The surface covered by this nanobody lies on a four helix bundle protein from Gemmatimonas. It consists mainly of a helical stretch near the amino terminus, where nonpolar and charged side chains are interspersed, together with the tip of the chain and part of a neighbouring helix.

Target sequence: MQDPANIQAWHRAIELAVRVHRITRSIRRAEAPGLASQLRRAVGSIPTNIAEGVGQPTAADCARFLSYAISSAFEVESHLVLAEKLGLRLPGIGDAIDETRQVRRMTYGLRQHFVRKAADEKAAAKGKEASRPSDLPPPP

Starting nanobody sequence: QVQLQESGGGLVQAGGSLRLSCVASGRISDDRTDVWFRQAPGKERKFVAAILDDYTTYAESVKGRFTISRDNAKNTVHLQMNSLKPEDTAVYYCHSYVYKTREQYWGKGTQVTVSS

Structure prediction before any mutation:
Amino acid sequence: MQDPANIQAWHRAIELAVRVHRITRSIRRAEAPGLASQLRRAVGSIPTNIAEGVGQPTAADCARFLSYAISSAFEVESHLVLAEKLGLRLPGIGDAIDETRQVRRMTYGLRQHFVRKAADEKAAAKGKEASRPSDLPPPP
Amino acid sequence: QVQLQESGGGLVQAGGSLRLSCVASGRISDDRTDVWFRQAPGKERKFVAAILDDYTTYAESVKGRFTISRDNAKNTVHLQMNSLKPEDTAVYYCHSYVYKTREQYWGKGTQVTVSS
Repeated sequence: MQDPANIQAWHRAIELAVRVHRITRSIRRAEAPGLASQLRRAVGSIPTNIAEGVGQPTAADCARFLSYAISSAFEVESHLVLAEKLGLRLPGIGDAIDETRQVRRMTYGLRQHFVRKAADEKAAAKGKEASRPSDLPPPP
Repeated sequence: QVQLQESGGGLVQAGGSLRLSCVASGRISDDRTDVWFRQAPGKERKFVAAILDDYTTYAESVKGRFTISRDNAKNTVHLQMNSLKPEDTAVYYCHSYVYKTREQYWGKGTQVTVSS
């Protein structure tokens, strides 16, 4: 992970968490009880699940943790859209919604890489099993 | 070029505590994310904790036991590690990311070994 794409997705998620954190400083408790803490919890889960996912021993488990990150991104978007519809007048909220969507799409692309890798690993294991009785082609 | 240098690693018994420090050799913008990663032998580098302004986040495996903090006046980042377990044995790396310029800085790591 170690791979630049994984590090970039993770840093984008951290930057989103900071952006959302700053927005929550403008949420008055009386106007939206619990919204700030729910946003902070949900947005913090995105980078945590990305980091956990890319450290998994199997590609299938990588994809599972990235699905959790995507779910957290949907939750963040839902809370931000709700805040907007409640008329809370939070500076930067439109940009935060857009960045949440961008981080989700980037994370989805990363997940699809691991889904395809898991399928390739399964196909390779099946091919080895099928060709085990010594009918392997010679190397090129 | 700015370099990061970790210190405070060592050998400690399970249940013990260590405090890691990361010092930058030059000025880095206060508008940065500071991160601790760790890498156990033969394993991939894993996220431990991050701080940006007063925002902190932790890997689930260390939540409640580790605390990240930053002293902007000393240009230093700390990781307080309590209730250490053998699973925490790793090389710990500090990392800084300046989001306006996208500059990244990495330390060379400090070994933490937790004996049972």

All structures here are computed, and the effect of each mutation is inferred from a prediction rather than measured. Residues are numbered sequentially along each chain, not by an antibody scheme. Each variant is made from, and compared with, the best design so far, called the reference.

The first variant has lysine in place of Tyr99, in the binder's third binding loop, CDR3. The tyrosine has no assignable contacts, because the starting design has no reliable placement on the target. Of the two designs, the better predicted binder is by far the variant, which becomes the reference. A defined complex appears, with Lys99 resting against target Glu15. A positive side chain plausibly suits this acidic neighbour, although no salt bridge is modelled.

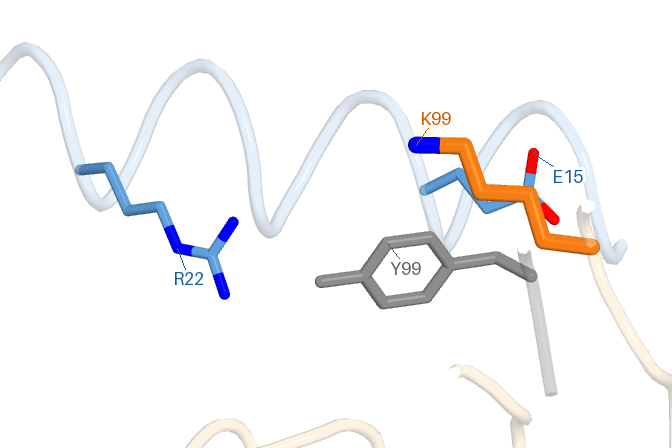
Lysine in place of binder Tyr99, with target Glu15 and Arg22; in the close-ups, old side chains are gray, new ones orange and target residues blue. In every panel, a dashed line is a polar contact in that particular model; a bond that most other predictions lack is treated as absent in the text.

The next variant combines alanine in place of Thr33 (CDR1), tyrosine in place of Asp54 (CDR2) and threonine in place of Tyr97 (CDR3). In the reference, Thr33 and Tyr97 both lie against target His11, while Asp54 forms a salt bridge with target Arg25. The model suggests that these mutations leave affinity far lower than before. The binder no longer settles in a definite position. Reduced packing around the histidine and loss of the ion pair could each contribute.

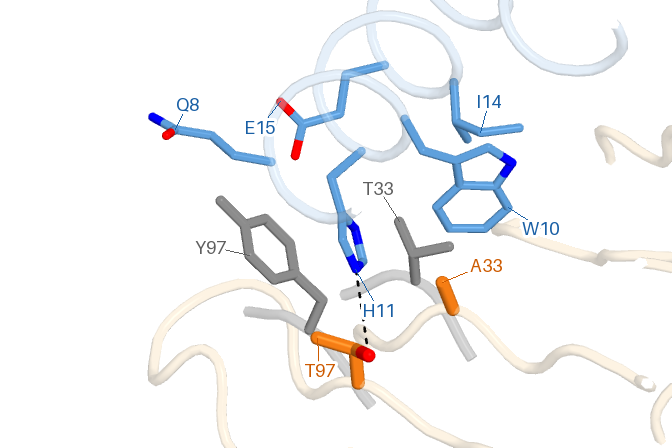
Threonine in place of binder Tyr97 and alanine in place of Thr33, with target Gln8, Trp10, His11, Ile14 and Glu15.

Another combination puts asparagine in place of Thr33, threonine in place of Val35 and arginine in place of Leu52. Thr33 touches target His11, Val35 meets target Trp10, and Leu52 spans target Ile14, Glu15 and Val18. In the prediction, this variant looks like a much worse binder than the reference. No trustworthy complex emerges. Two nonpolar side chains have become polar or charged where they face largely hydrophobic surface, a likely cost, though no single mutation can be blamed.

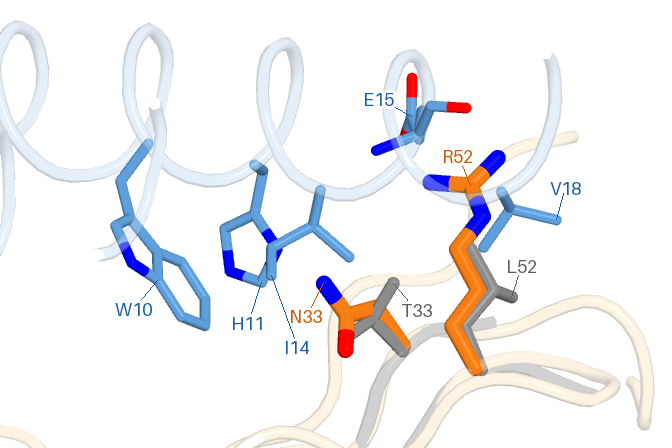
Arginine in place of binder Leu52 and asparagine in place of Thr33, laid onto the earlier design's pose, with target Trp10, His11, Ile14, Glu15 and Val18.

Lysine in place of Val35 alters only the CDR1 residue that meets target Trp10. This mutation greatly weakens predicted affinity. The binder's placement becomes uncertain, probably because a long, charged side chain is hard to bury where a compact valine sits against the indole ring.

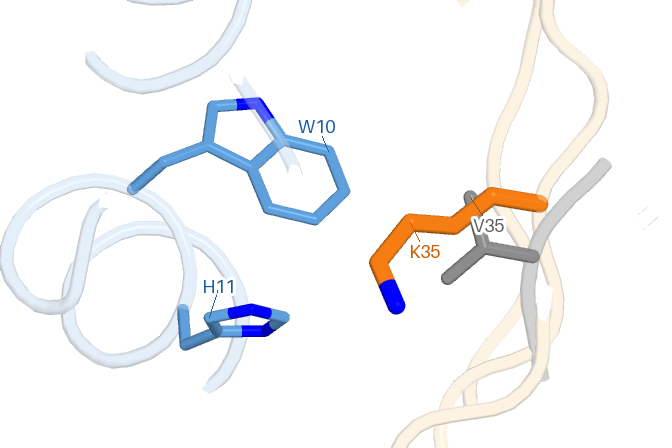
Lysine in place of binder Val35, with target Trp10 and His11.

Glutamate in place of Gln104 changes a CDR3 residue that only grazes target Ile7. The mutation is predicted to favor binding, and it joins Lys99 in the reference. Glu104 grazes the same isoleucine, so the contacts do not explain the gain. Longer-range attraction to the target's arginines is one possibility.

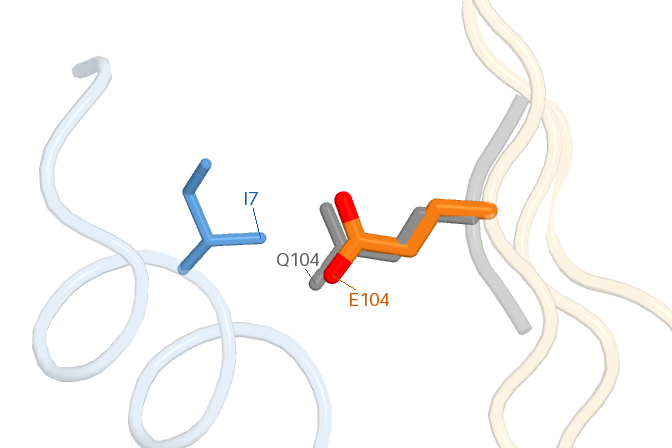
Glutamate in place of binder Gln104, with target Ile7.

Tyrosine in place of Asp31 concerns a CDR1 residue with no persistent contact to the target. With this mutation, the complex is expected to form far less readily. The model finds no dependable binding arrangement, and no direct contact of the aspartate accounts for that. It may help to shape its loop or contribute through its charge.

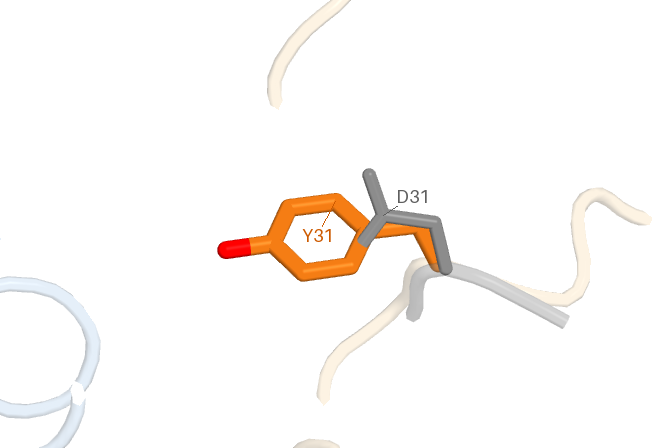
Tyrosine in place of binder Asp31, with no target residue close enough to be drawn.

The next variant carries glutamate in place of Asp53, methionine in place of Thr57 and tyrosine in place of Lys99. In the reference, Asp53 forms a salt bridge with target Arg22, Thr57 brushes target Ile14 and Thr48, and Lys99 lies against target Glu15. Between variant and reference, the prediction strongly prefers the reference.

The variant nevertheless makes plausible contacts. Glu53 keeps the salt bridge, Tyr99 still meets target Glu15, and Met57 lies across target Trp10, Ile14, Pro47 and Thr48. Elsewhere, binder Thr33 reaches target Ile14, while binder Arg45 loses a backbone hydrogen bond to target Met1. Removal of the lysine is a reasonable suspect, and broader packing evidently does not guarantee a better design.

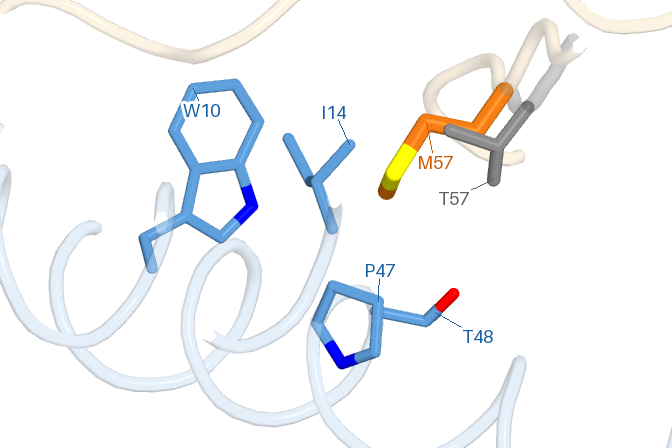
Methionine in place of binder Thr57, with target Trp10, Ile14, Pro47 and Thr48.

Tyrosine in place of Lys99 is then tried alone, restoring the original residue where lysine meets target Glu15. The model puts affinity far below that of the reference. The defined complex disappears even with Glu104 present. This supports a role for the positive charge and suggests that the reversion could account for the preceding loss.

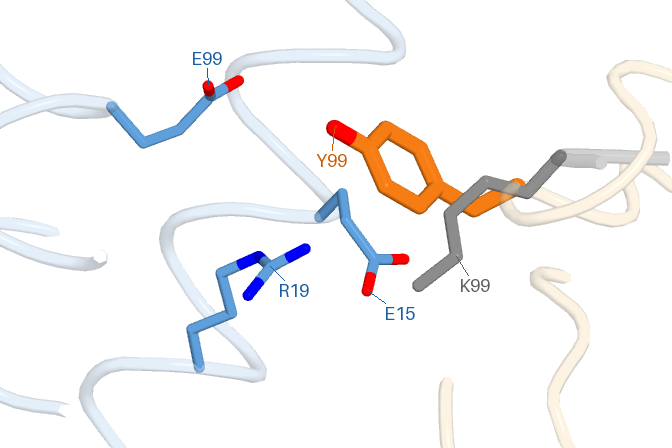
Tyrosine in place of binder Lys99, with the target's Glu15, Arg19 and Glu99.

Tyrosine in place of Asp54, also alone, replaces the salt-bridge partner of target Arg25. As modelled, the variant looks like a far poorer binder than the reference. Tyr54 merely skims target Val18, His21, Arg22 and Arg25. Glancing contacts from an aromatic ring appear to be a poor exchange for an ion pair.

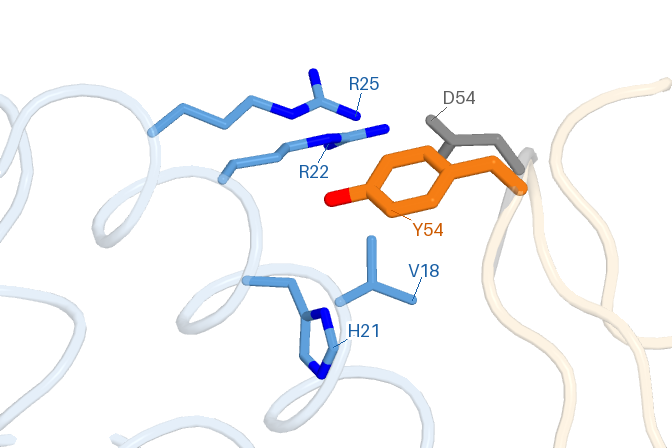
Tyrosine in place of binder Asp54, with target Val18, His21, Arg22 and Arg25.

Glutamine in place of Thr33 lengthens the side chain that rests on target His11. The mutation sharply lowers computed affinity. The binder cannot be placed with any certainty, which suggests that a long, flexible amide does not fit the space threonine occupies.

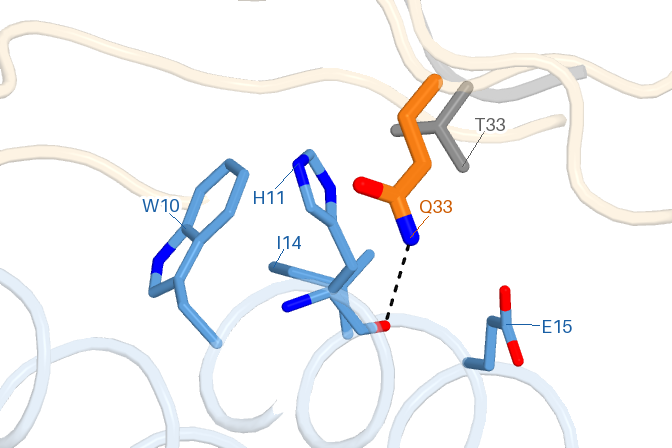
Glutamine in place of binder Thr33, with target Trp10, His11, Ile14 and Glu15.

Leucine in place of Glu104 puts a hydrocarbon where the acid lightly touches target Ile7. This mutation is predicted to disfavor binding. Leu104 makes only marginal contact with target Ile7, Gln8 and His11. The position probably remains exposed to water, so leucine gives up a polar group and buries little in return.

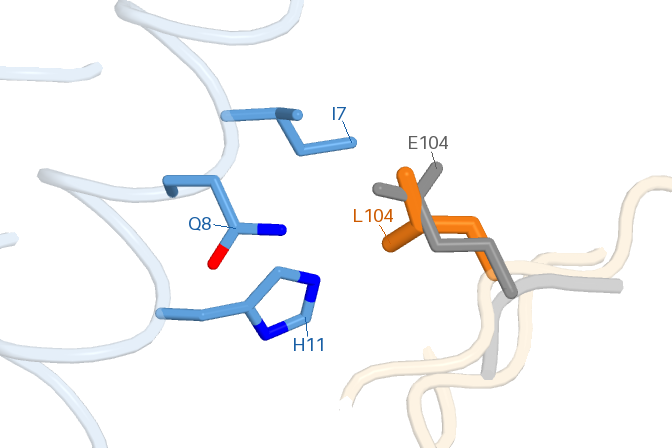
Leucine in place of binder Glu104, with target Ile7, Gln8 and His11.

Isoleucine in place of Thr33 keeps a branched side chain against target His11, but enlarges it and removes the hydroxyl. With this change, the complex is predicted to form much less readily. Ile33 touches target His11 and Ile14, yet the binder shifts and its Arg45 loses the backbone hydrogen bond to target Met1. Taken with the glutamine result, this suggests a tight limit on size, a need for the hydroxyl, or both.

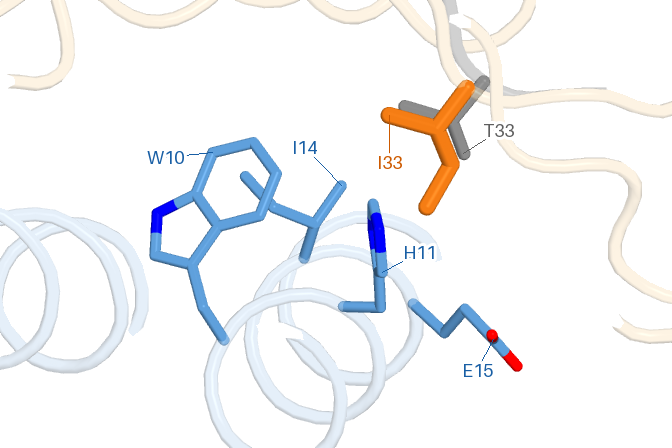
Isoleucine in place of binder Thr33, with target Trp10, His11, Ile14 and Glu15.

Proline in place of Val98 changes a CDR3 residue that makes no lasting contact with the target. Of the two designs, the variant is the better predicted binder, and Pro98 is carried forward with Lys99 and Glu104. The proline has no steady contact either, but Phe37 of the binder's framework now meets target Ile7. Because proline restricts the backbone, it may hold the loop in a shape that suits the interface.

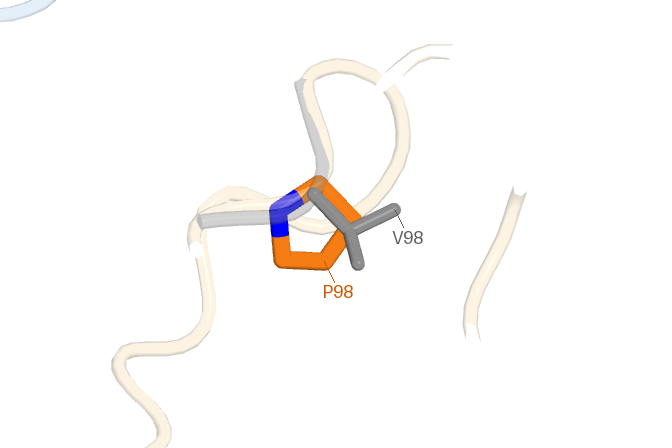
Proline in place of binder Val98, with no target residue near enough to be drawn.

Tyrosine in place of Lys99 is now tried beside that proline. In this reference, the lysine touches target Glu15 but also lies near the like charge of target Arg19. The model suggests that the mutation leaves affinity much lower than before. Again there is no well-defined complex. Whatever repulsion the lysine meets seems to be outweighed by its fit beside the glutamate.

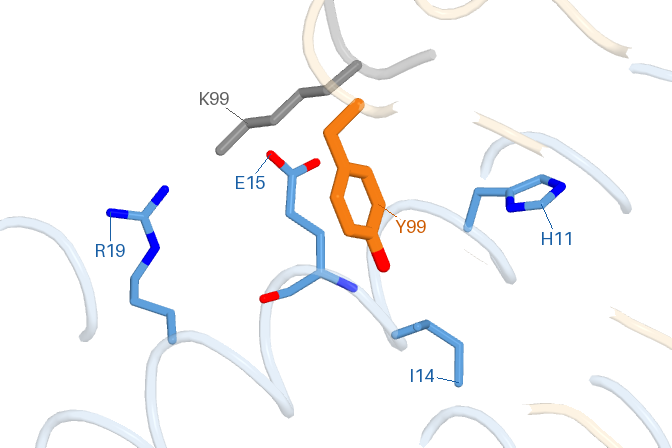
Tyrosine in place of binder Lys99, with target His11, Ile14, Glu15 and Arg19.

Another variant brings together methionine in place of Thr57, glutamate in place of Arg102 and serine in place of Glu104. In the reference, Thr57 brushes target Ile14, and Glu104 skims target Pro4 and Ile7. Arg102 forms a salt bridge with target Glu15 but sits close to target Arg12. In the prediction, the variant looks like a better binder than the reference, and all three mutations are kept.

Glu102 forms a salt bridge with target Arg12 and a hydrogen bond to target Gln8, at the price of lying near the like charge of target Glu15. Met57 settles against target Ile14 and Pro47, while Ser104 only grazes target Ile7. Elsewhere, binder Thr33 and Tyr55 gain contact with target Ile14, and binder Phe37 exchanges target Ile7 for Trp10. Binder Ala50 loses touch with that tryptophan, and the backbone hydrogen bond from binder Arg45 to target Met1 is lost, so it appears dispensable. Fuller packing around target Ile14 and the new polar contacts may both help, but their shares cannot be separated.

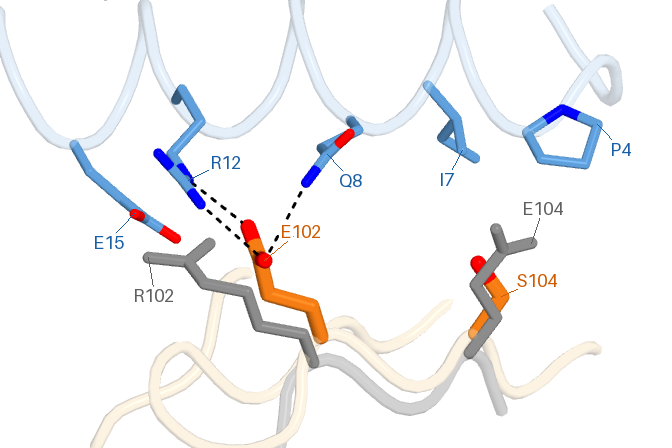
Glutamate in place of binder Arg102 and serine in place of Glu104, with target Pro4, Ile7, Gln8, Arg12 and Glu15.

This variant is the best design overall, differing from the start by Met57, Pro98, Lys99, Glu102 and Ser104. Its interface is modelled with confidence, and it is predicted to bind far better than the starting nanobody.

Final sequence: QVQLQESGGGLVQAGGSLRLSCVASGRISDDRTDVWFRQAPGKERKFVAAILDDYTMYAESVKGRFTISRDNAKNTVHLQMNSLKPEDTAVYYCHSYPKKTEESYWGKGTQVTVSS

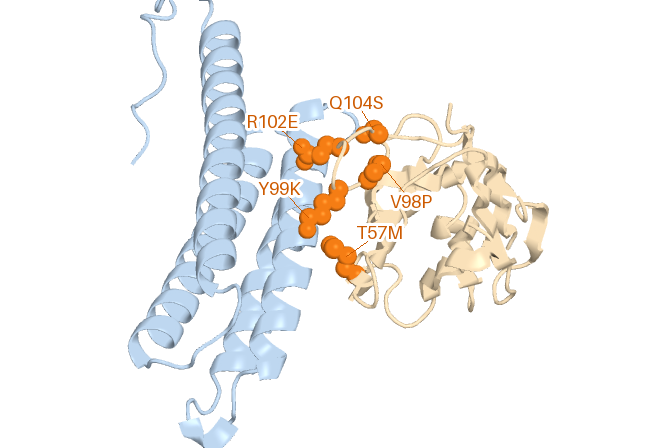
The whole final complex, with the target pale blue, the binder pale orange and the side chains that differ from the start as orange spheres.

On this target, the predictions favor a binder that covers the hydrophobic face of the helices with closely fitting nonpolar and aromatic side chains. Binder Val35, Phe37 and Phe47 meet target Trp10, binder Leu52, Tyr55 and Met57 gather around target Ile14, and binder His95 and Trp106 cover target Ile7. Target His11 is met by a small threonine at binder position 33, the ring of Tyr97 and a hydrogen bond from His95. Several of these roles rest on the modelled structure alone, without a variant that isolates them.

Around that core, the predictions favor complementary charge: binder acids at 53 and 54 for target Arg22 and Arg25, lysine at 99 beside target Glu15 and, less certainly, glutamate at 102 for target Arg12. They also prefer a polar residue at binder position 104, and proline at 98 and aspartate at 31, although the latter two make no steady target contact. They disfavor larger side chains at 33, lysine at 35, leucine at 104, and tyrosine in place of the charged residues at 31, 54 and 99.